# Reading mutations in a minibinder against the PBDC1 homolog

Our target is the protein PBDC1 homolog. Its binding site is a largely helical surface flanked by loops, and our binder is a three-helix protein of 77 residues.

Target sequence: MSTFNAETADNLEDIEKQFAVVAVEQAETYWKLLTSVPGSKLRLTKFDDEIYENFMERFPEYKDVERVKKFTEEELKTKEAKERWRKFFTIFEKKIEDYNFGTLLRTDASAEYGQFTTCFVVRLQFYAFEIARNKHGLNDWIVGQK

Starting binder: MTYEELLEIVREGLKDLAKRLGLSEEEYQYLKRKADKKIEKWVKEVREIAGDEGPTLGVMDLFNNLDYDFLRYAINR

This is the structural model for those sequences.
Amino acid sequence: MSTFNAETADNLEDIEKQFAVVAVEQAETYWKLLTSVPGSKLRLTKFDDEIYENFMERFPEYKDVERVKKFTEEELKTKEAKERWRKFFTIFEKKIEDYNFGTLLRTDASAEYGQFTTCFVVRLQFYAFEIARNKHGLNDWIVGQK
Amino acid sequence: MTYEELLEIVREGLKDLAKRLGLSEEEYQYLKRKADKKIEKWVKEVREIAGDEGPTLGVMDLFNNLDYDFLRYAINR
């Protein structure tokens, strides 16, 4: 029994590491896309317009472009925010299979990915912010970076 | 940007992912063959909708579906 528990614990840690690996690679691939094509010309999903419309409707504070450009990790984690995001997730959970997979989101569209400019979110939150950022041209400065 | 140029970025990302997941060359080639089929289907669908002007349509969603396949394989091997 203890041998199974030790192996089970190691497997869970390995699985968590593999999810983190995917999140890092997703962020690096997205960055390469942004260096190659202006964000304002990118479509991230087939549902970008629906995601954007629902994001603005349910989070009217993000109609302020400065709030989309730069936000705090804490504002996503209040009890009120978590409830609003949960309702947002139910809209798309059957359209985006991996909507709740972990990924990395820059907290500031004017910054590169970094230790103090990155937070861990779910993929649907990443889409909401990055689609809005791209529609507003907030990522266009990245084209040509290396 | 052409479909080929955009997809090269996607394919490089998948190759890097395979290395980070510790997949062997044989395992990577197996998964790459499956990914290439999905990419071919995606290109056909996007061309029907948007022609040559559509290479950026849904590209992040494409990559995210493919990285999911690699992750699922790595967890279950």

The target's helices present nonpolar F19, V21, V22 and L33 among polar groups such as E25, Q26 and R123. One loop carries R43, L44 and K46, and another E97, D98 and F101.

Every structure and outcome here is a computed prediction, untested by experiment. In each round we compare a variant with the reference, the best design so far.

## Round 1: F63Q

Is the effect of F63Q on affinity enhancing, neutral or detrimental? Neutral, by prediction, so the starting design stays the reference.

In binder helix 3, F63 rests against target E25, Q26 and T29. Glutamine keeps only T29, while binder Y68 gains a hydrogen bond to target Q26. The ring seems dispensable, perhaps because its neighbors compensate.

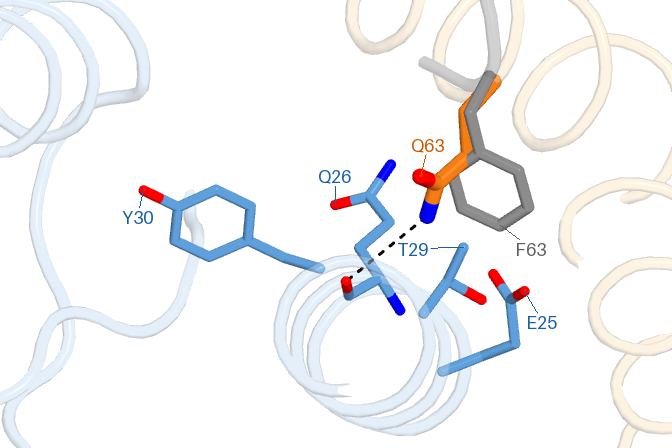
F63Q beside target E25, Q26, T29 and Y30, with the old side chain gray, the new one orange and target residues blue. In every panel, a dashed line is a polar contact in that particular model; the discussion ignores those that don't recur across predictions.

## Round 2: I9K/M60G

Should we expect I9K/M60G to enhance or reduce affinity? We expect a large reduction.

Binder I9, in helix 1, lies against target K32 and L33, and M60, in helix 3, against target Q26, Y30 and L44. The variant cannot be placed reliably. Losing nonpolar surface at two sites is a plausible cause, but we cannot apportion the blame.

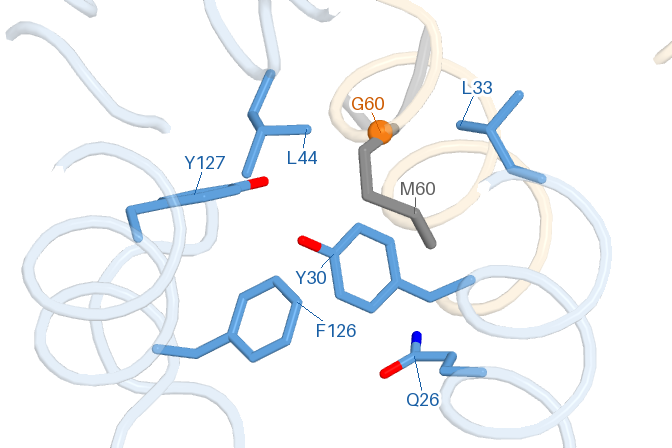
M60G near target Q26, Y30, L33 and L44.

## Round 3: I9G/G58N/A74I

With I9G/G58N/A74I, is binding increased, decreased or unchanged? Predicted binding is sharply decreased.

Binder G58, in the loop before helix 3, makes a backbone hydrogen bond with target R43, while binder A74 only grazes target Q18. No dependable structure emerges. Asparagine might strain a loop suited to glycine, and glycine at position 9 might loosen helix 1.

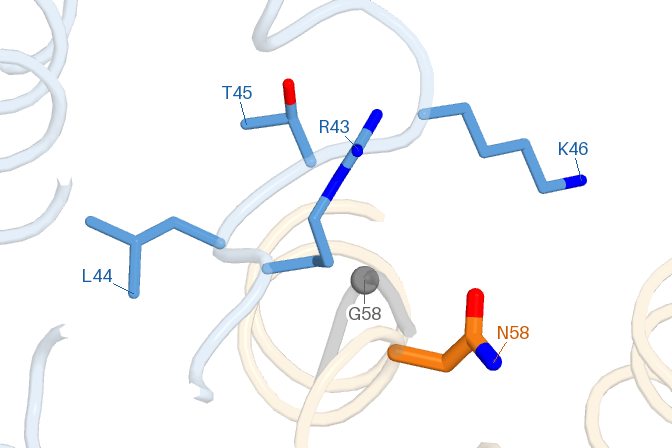
G58N overlaid on the reference pose, beside target R43, L44, T45 and K46.

## Round 4: L17Y/E45R/L71R

Does binding survive L17Y/E45R/L71R intact? No, it is predicted to weaken greatly.

Binder Y17 keeps leucine's partners. In helix 2, however, E45R replaces a salt bridge to target K46 with neighboring positive charges. Binder L71 nestles against target Q18, F19 and V22, which arginine hardly reaches. Repulsion and poorer packing may both contribute.

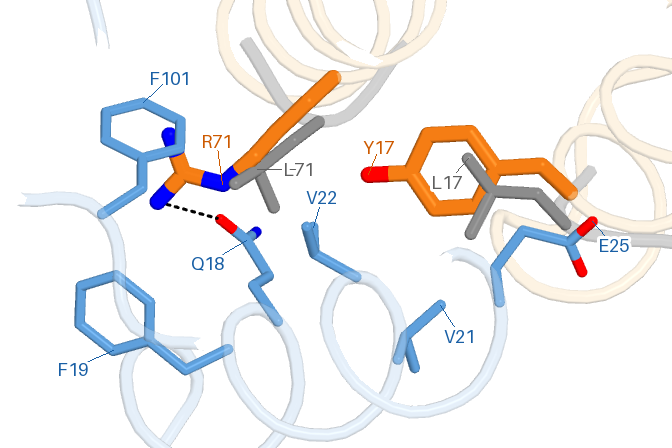
L71R and L17Y with target Q18, F19, V21, V22 and E25.

## Round 5: R20A/E45Y/I75M

Can you tell me whether R20A/E45Y/I75M damages the interface? No, modelled binding likely holds.

Binder R20 gives up salt bridges to target E25 and E28. Binder Y45 leans on target K46 without the former charge pairing, and M75 keeps target F19 but loses I15. These salt bridges appear optional, possibly because water competes well for such charges.

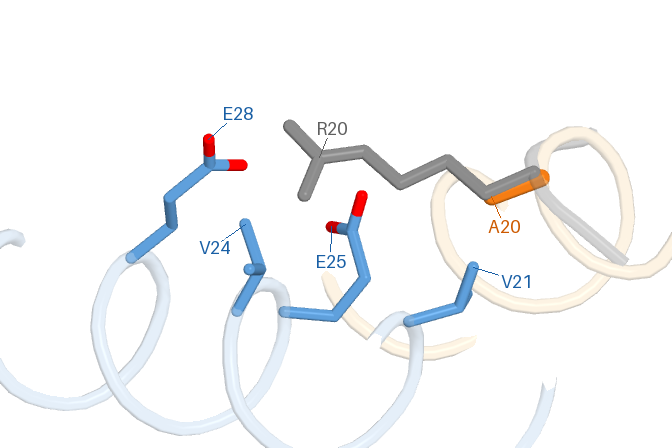
R20A beside target V21, V24, E25 and E28.

## Round 6: L17H/L71Y

How would you classify L17H/L71Y: enhancing, neutral or detrimental? Its computed effect is neutral, and we keep the reference.

Binder H17 retains target E25 but loses V21 and V22, and Y71 retains target V22 but loses Q18 and F19. A new hydrogen bond from binder D61 to target Y127 may help offset the thinner packing.

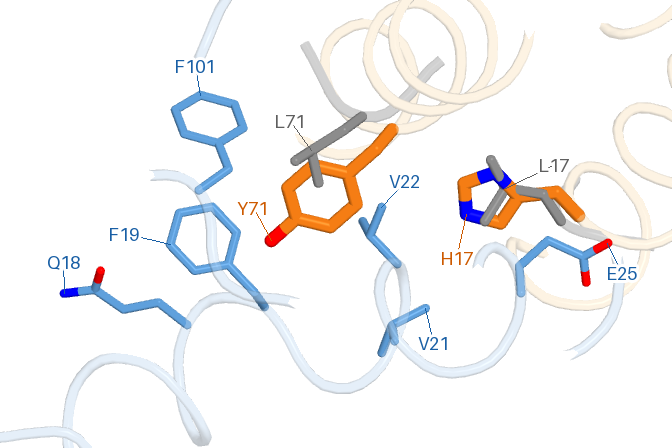
L71Y and L17H with target Q18, F19, V21, V22 and E25.

## Round 7: M60E/L71R

Is M60E/L71R expected to raise or lower affinity? It is expected to lower it steeply.

Both mutations put charge where the binder offers nonpolar side chains, one facing target Y30 and L44, the other target F19 and V22. Burying a charge is costly, though without a trustworthy structure for the variant that explanation remains an inference.

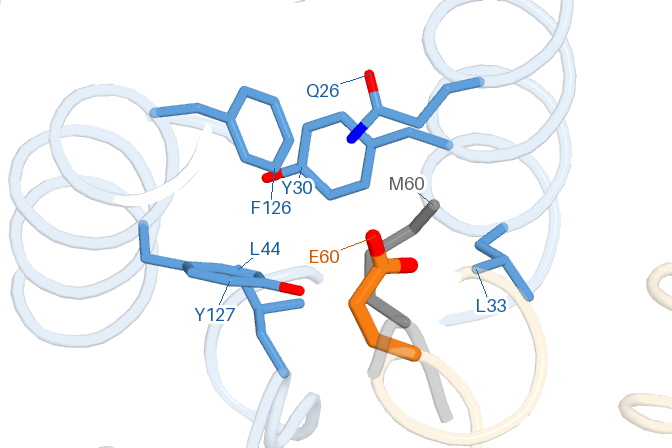
M60E overlaid on the reference pose, near target Q26, Y30, L44 and F126.

## Round 8: L7V/G54D/V59I

Does L7V/G54D/V59I leave binding increased, decreased or unchanged? Increased, in the prediction, and all three mutations enter the reference.

Binder position 7 has no lasting target contact either way. In the binder loop, D54 forms a salt bridge to target R43 that glycine cannot. Binder I59 still touches target L33 and adds backbone hydrogen bonds with target R43 and L44. A firmer hold on this loop may explain the gain, although no mutation is isolated.

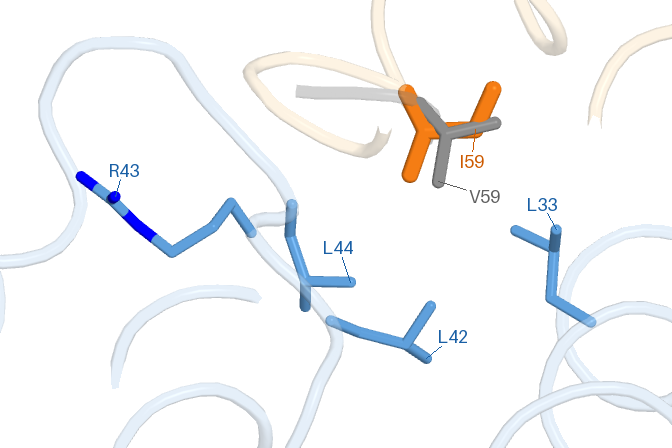
V59I beside target L33, L42, R43 and L44.

## Round 9: I59Q/N64D/L71K

Does binding come through I59Q/N64D/L71K intact? No, modelled binding is far weaker.

In the reference, binder I59 meets target L33, N64 hydrogen-bonds to target Y127, and L71 now lies on target V22 and E25. The variant finds no convincing placement. Making helix 3 more polar or charged at three contact points may be too much together.

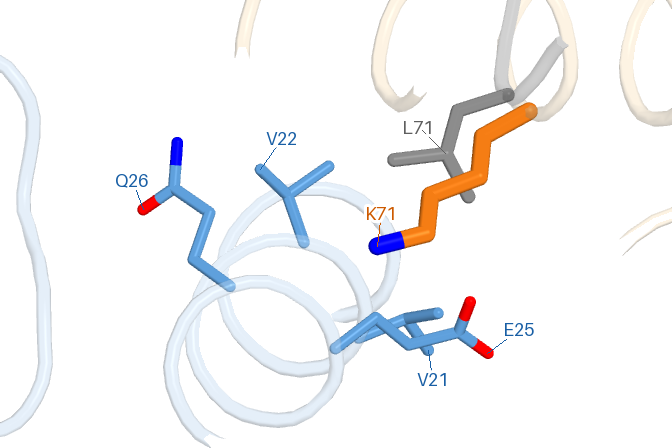
L71K near target V21, V22, E25 and Q26.

## Round 10: I9S/L71H/N76R

Would you say I9S/L71H/N76R harms the interface? Yes, predicted binding likely suffers badly.

Binder I9 now touches target K32 and S36, L71 covers target V22 and E25, and N76 merely brushes target S2 and T3. The new arrangement is uncertain. We might suspect the two lost nonpolar side chains, but we cannot exclude the arginine.

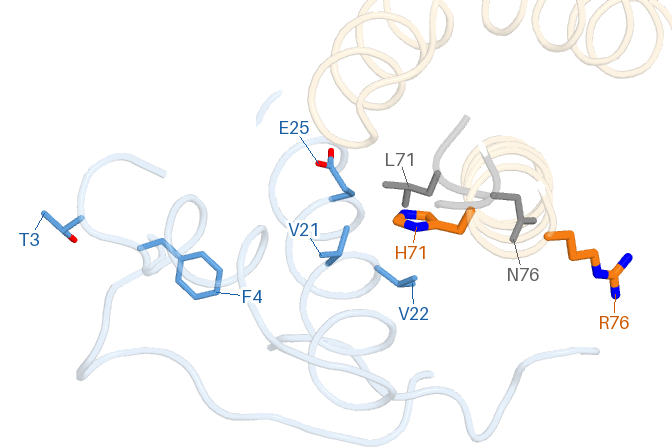
L71H and N76R with target T3, F4, V21, V22 and E25.

## Round 11: R77T

Is R77T enhancing, neutral or detrimental for affinity? It is predicted to be neutral.

Neither side chain at the binder's last position engages the target steadily, which probably explains the tolerance. Binder Y68 picks up contacts with target V22 and R123, without evident benefit.

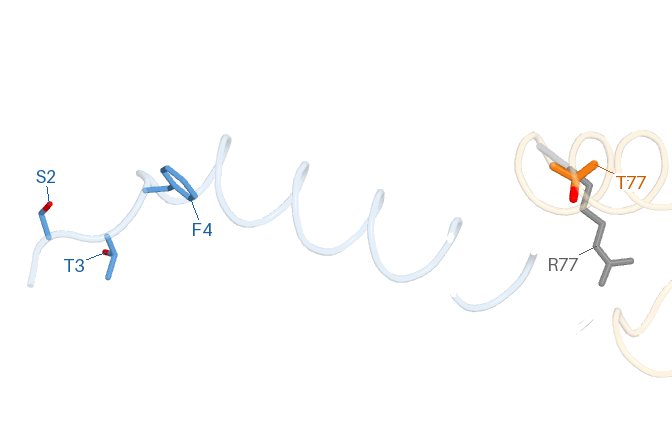
R77T with target S2, T3 and F4.

## Round 12: I9V/I75V

Do we expect I9V/I75V to enhance affinity or reduce it? We expect neither.

Binder V9 keeps isoleucine's contacts with target K32 and S36, while V75 draws back from target Q18. Valine is one carbon smaller but still branched and nonpolar, and that seems sufficient.

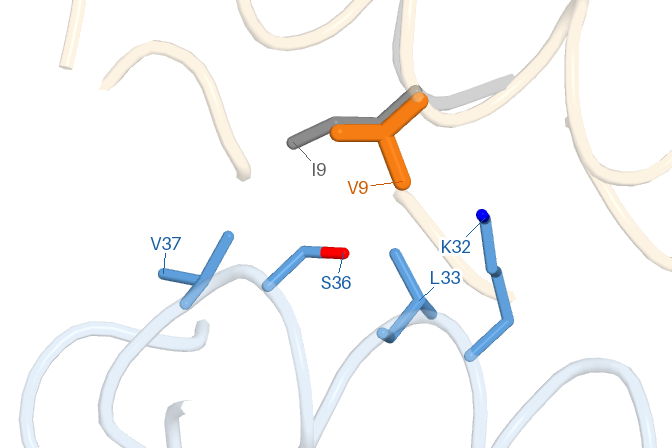
I9V beside target K32, L33, S36 and V37.

## Round 13: L71I/N76K/R77S

After L71I/N76K/R77S, is binding increased, decreased or unchanged? Computed binding is essentially unchanged, so the round 8 reference stands.

Binder I71 keeps target V22 and E25 and adds V21, while binder K76 and S77 make no persistent contact. The swap at position 71 preserves nonpolar character, which plausibly suits the target's valines.

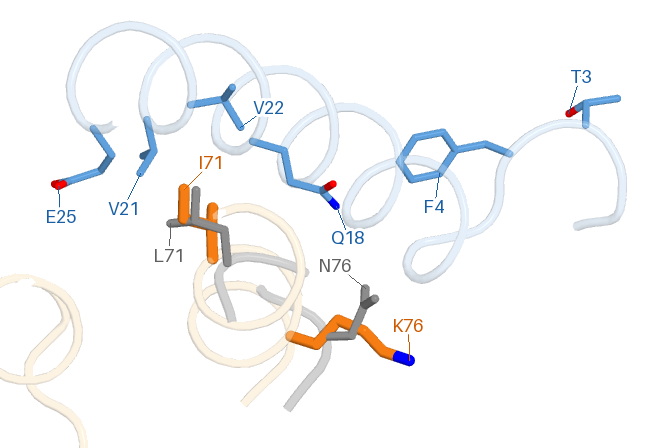
L71I and N76K with target T3, F4, V21, V22 and E25.

## Round 14: Y68G/L71Y

Does binding survive Y68G/L71Y? Yes, and it is predicted to improve, so both mutations join the reference.

The binder shifts on the target. Its Y71 reaches target Q18, F19, V22 and F101, where leucine meets V22 and E25. Binder Y68 has no steady partner, and G68 just skims target D98 and F101. Removing one ring may let the other settle against this partly aromatic patch. Recall that L71Y brings no net gain alongside L17H, so context may matter.

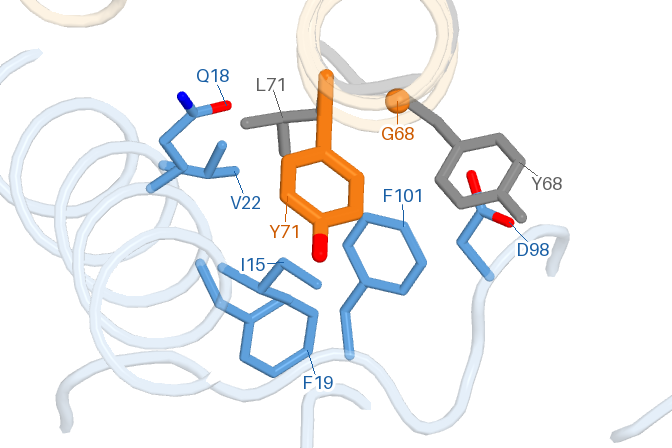
L71Y and Y68G, with the old binder overlaid on the new pose, near target Q18, F19, V22, D98 and F101.

## Round 15: M60T

Can you tell whether M60T damages the interface? No, binding likely holds in the model, though the reference keeps methionine.

Binder T60 loses packing with target Q26, Y30 and Y127, but keeps both its packing and its backbone hydrogen bond with target L44. A long side chain therefore seems unnecessary. Unlike the glycine and glutamate seen earlier, threonine offers some bulk without charge.

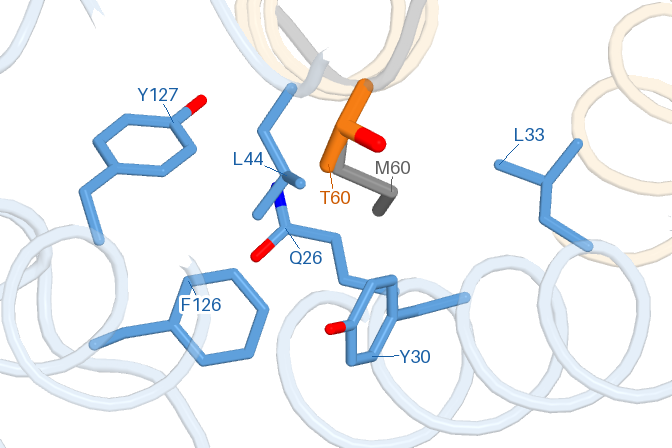
M60T near target Q26, Y30, L44 and Y127.

## Round 16: I9H/D61W

Would you class I9H/D61W as enhancing, neutral or detrimental? Detrimental to predicted affinity.

Binder H9 keeps target L33, adds K32, and hydrogen-bonds to the target backbone at T29 and L33. Binder W61 keeps aspartate's contacts with target L44 and T45 and adds K46. Elsewhere, binder L17, L57 and M60 lose target V21, K46 and Y127, respectively. This mix of gains and losses does not clearly explain the decline.

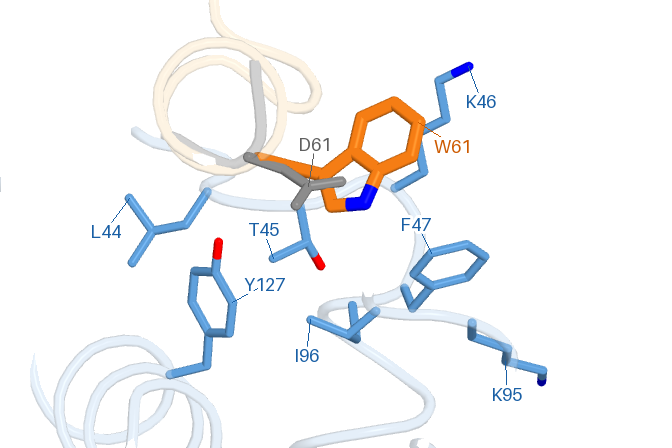
D61W beside target L44, T45, K46 and Y127.

## Round 17: M1Y/L17G/Y71M

Is M1Y/L17G/Y71M expected to strengthen or weaken binding? It is expected to do neither, and the reference stays.

Binder Y1 keeps target V37 but loses S36, and G17 gives up leucine's packing on target V21, V22 and E25. Binder M71 still covers target F19, V22 and F101, suggesting that this patch accepts a flexible nonpolar chain in place of a ring.

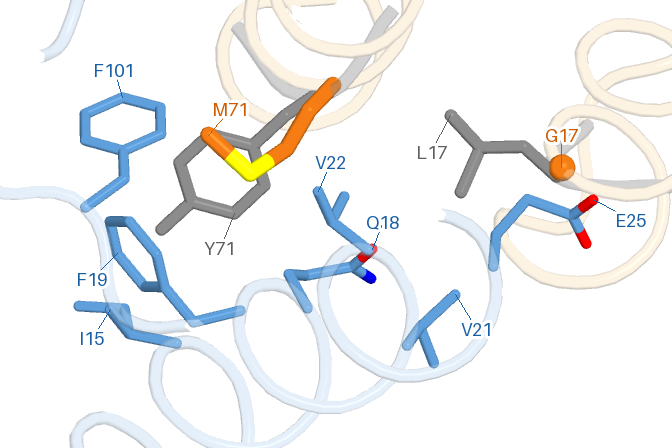
Y71M and L17G with target F19, V21, V22, E25 and F101.

## Round 18: D67T

Is binding increased, decreased or unchanged by D67T? It is predicted to be increased, and T67 enters the reference.

In helix 3, binder D67 touches target V22 and forms a salt bridge with target R123. Threonine trades these for a hydrogen bond to target Q26. This mutation comes alone, so it earns the credit. Perhaps a neutral hydroxyl costs less to shield from water than a carboxylate does.

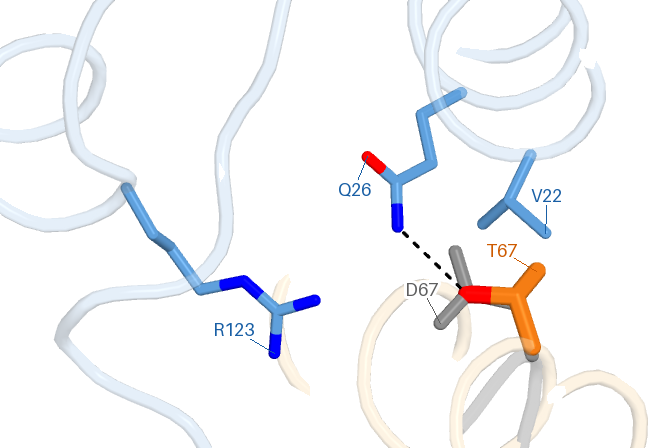
D67T beside target V22, Q26 and R123.

## What does this target want from a binder?

The best design of the series carries L7V/G54D/V59I/D67T/Y68G/L71Y. It is predicted to bind far better than the start, with a confidently modelled interface.

Final binder: MTYEELVEIVREGLKDLAKRLGLSEEEYQYLKRKADKKIEKWVKEVREIAGDEDPTLGIMDLFNNLTGDFYRYAINR

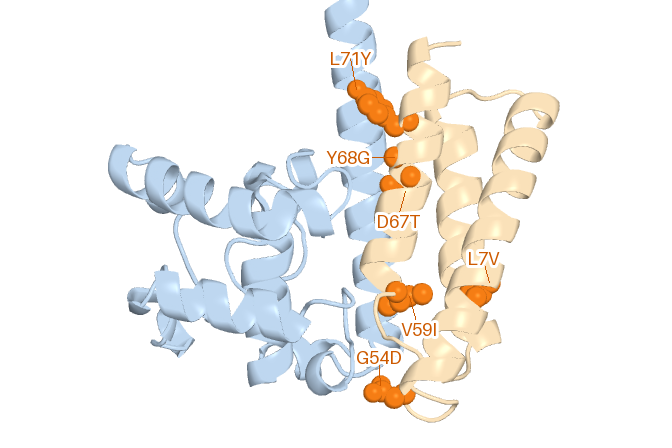
The final complex, with the target pale blue, the binder pale orange and side chains that differ from the start as orange spheres.

The predictions favor holding two regions of the target. Along its R43 and L44 loop, binder G58, M60 and D61 supply backbone hydrogen bonds. An acidic residue at binder position 54, facing target R43, and a branched nonpolar one at 59, against target L33, belong to the favored combination. Binder position 60 accepts methionine or threonine.

On the target's helical face, the predictions favor neutral, polar threonine at binder position 67, by target Q26. They also favor a largely hydrophobic side chain at 71, against target F19 and V22, with tyrosine or methionine serving alongside binder G68. Isoleucine or valine suits binder position 9. The binder's ends, its F63 ring and its R20 and E45 salt bridges appear more forgiving.

The predictions disfavor variants with arginine, lysine or histidine at binder position 71, glycine or glutamate at 60, glycine or polar residues at 9, or arginine at 45, beside target K46. The combinations containing G58N, I59Q/N64D or D61W also fare poorly. Each of these warnings comes from several mutations made together, so none establishes the effect of one substitution alone.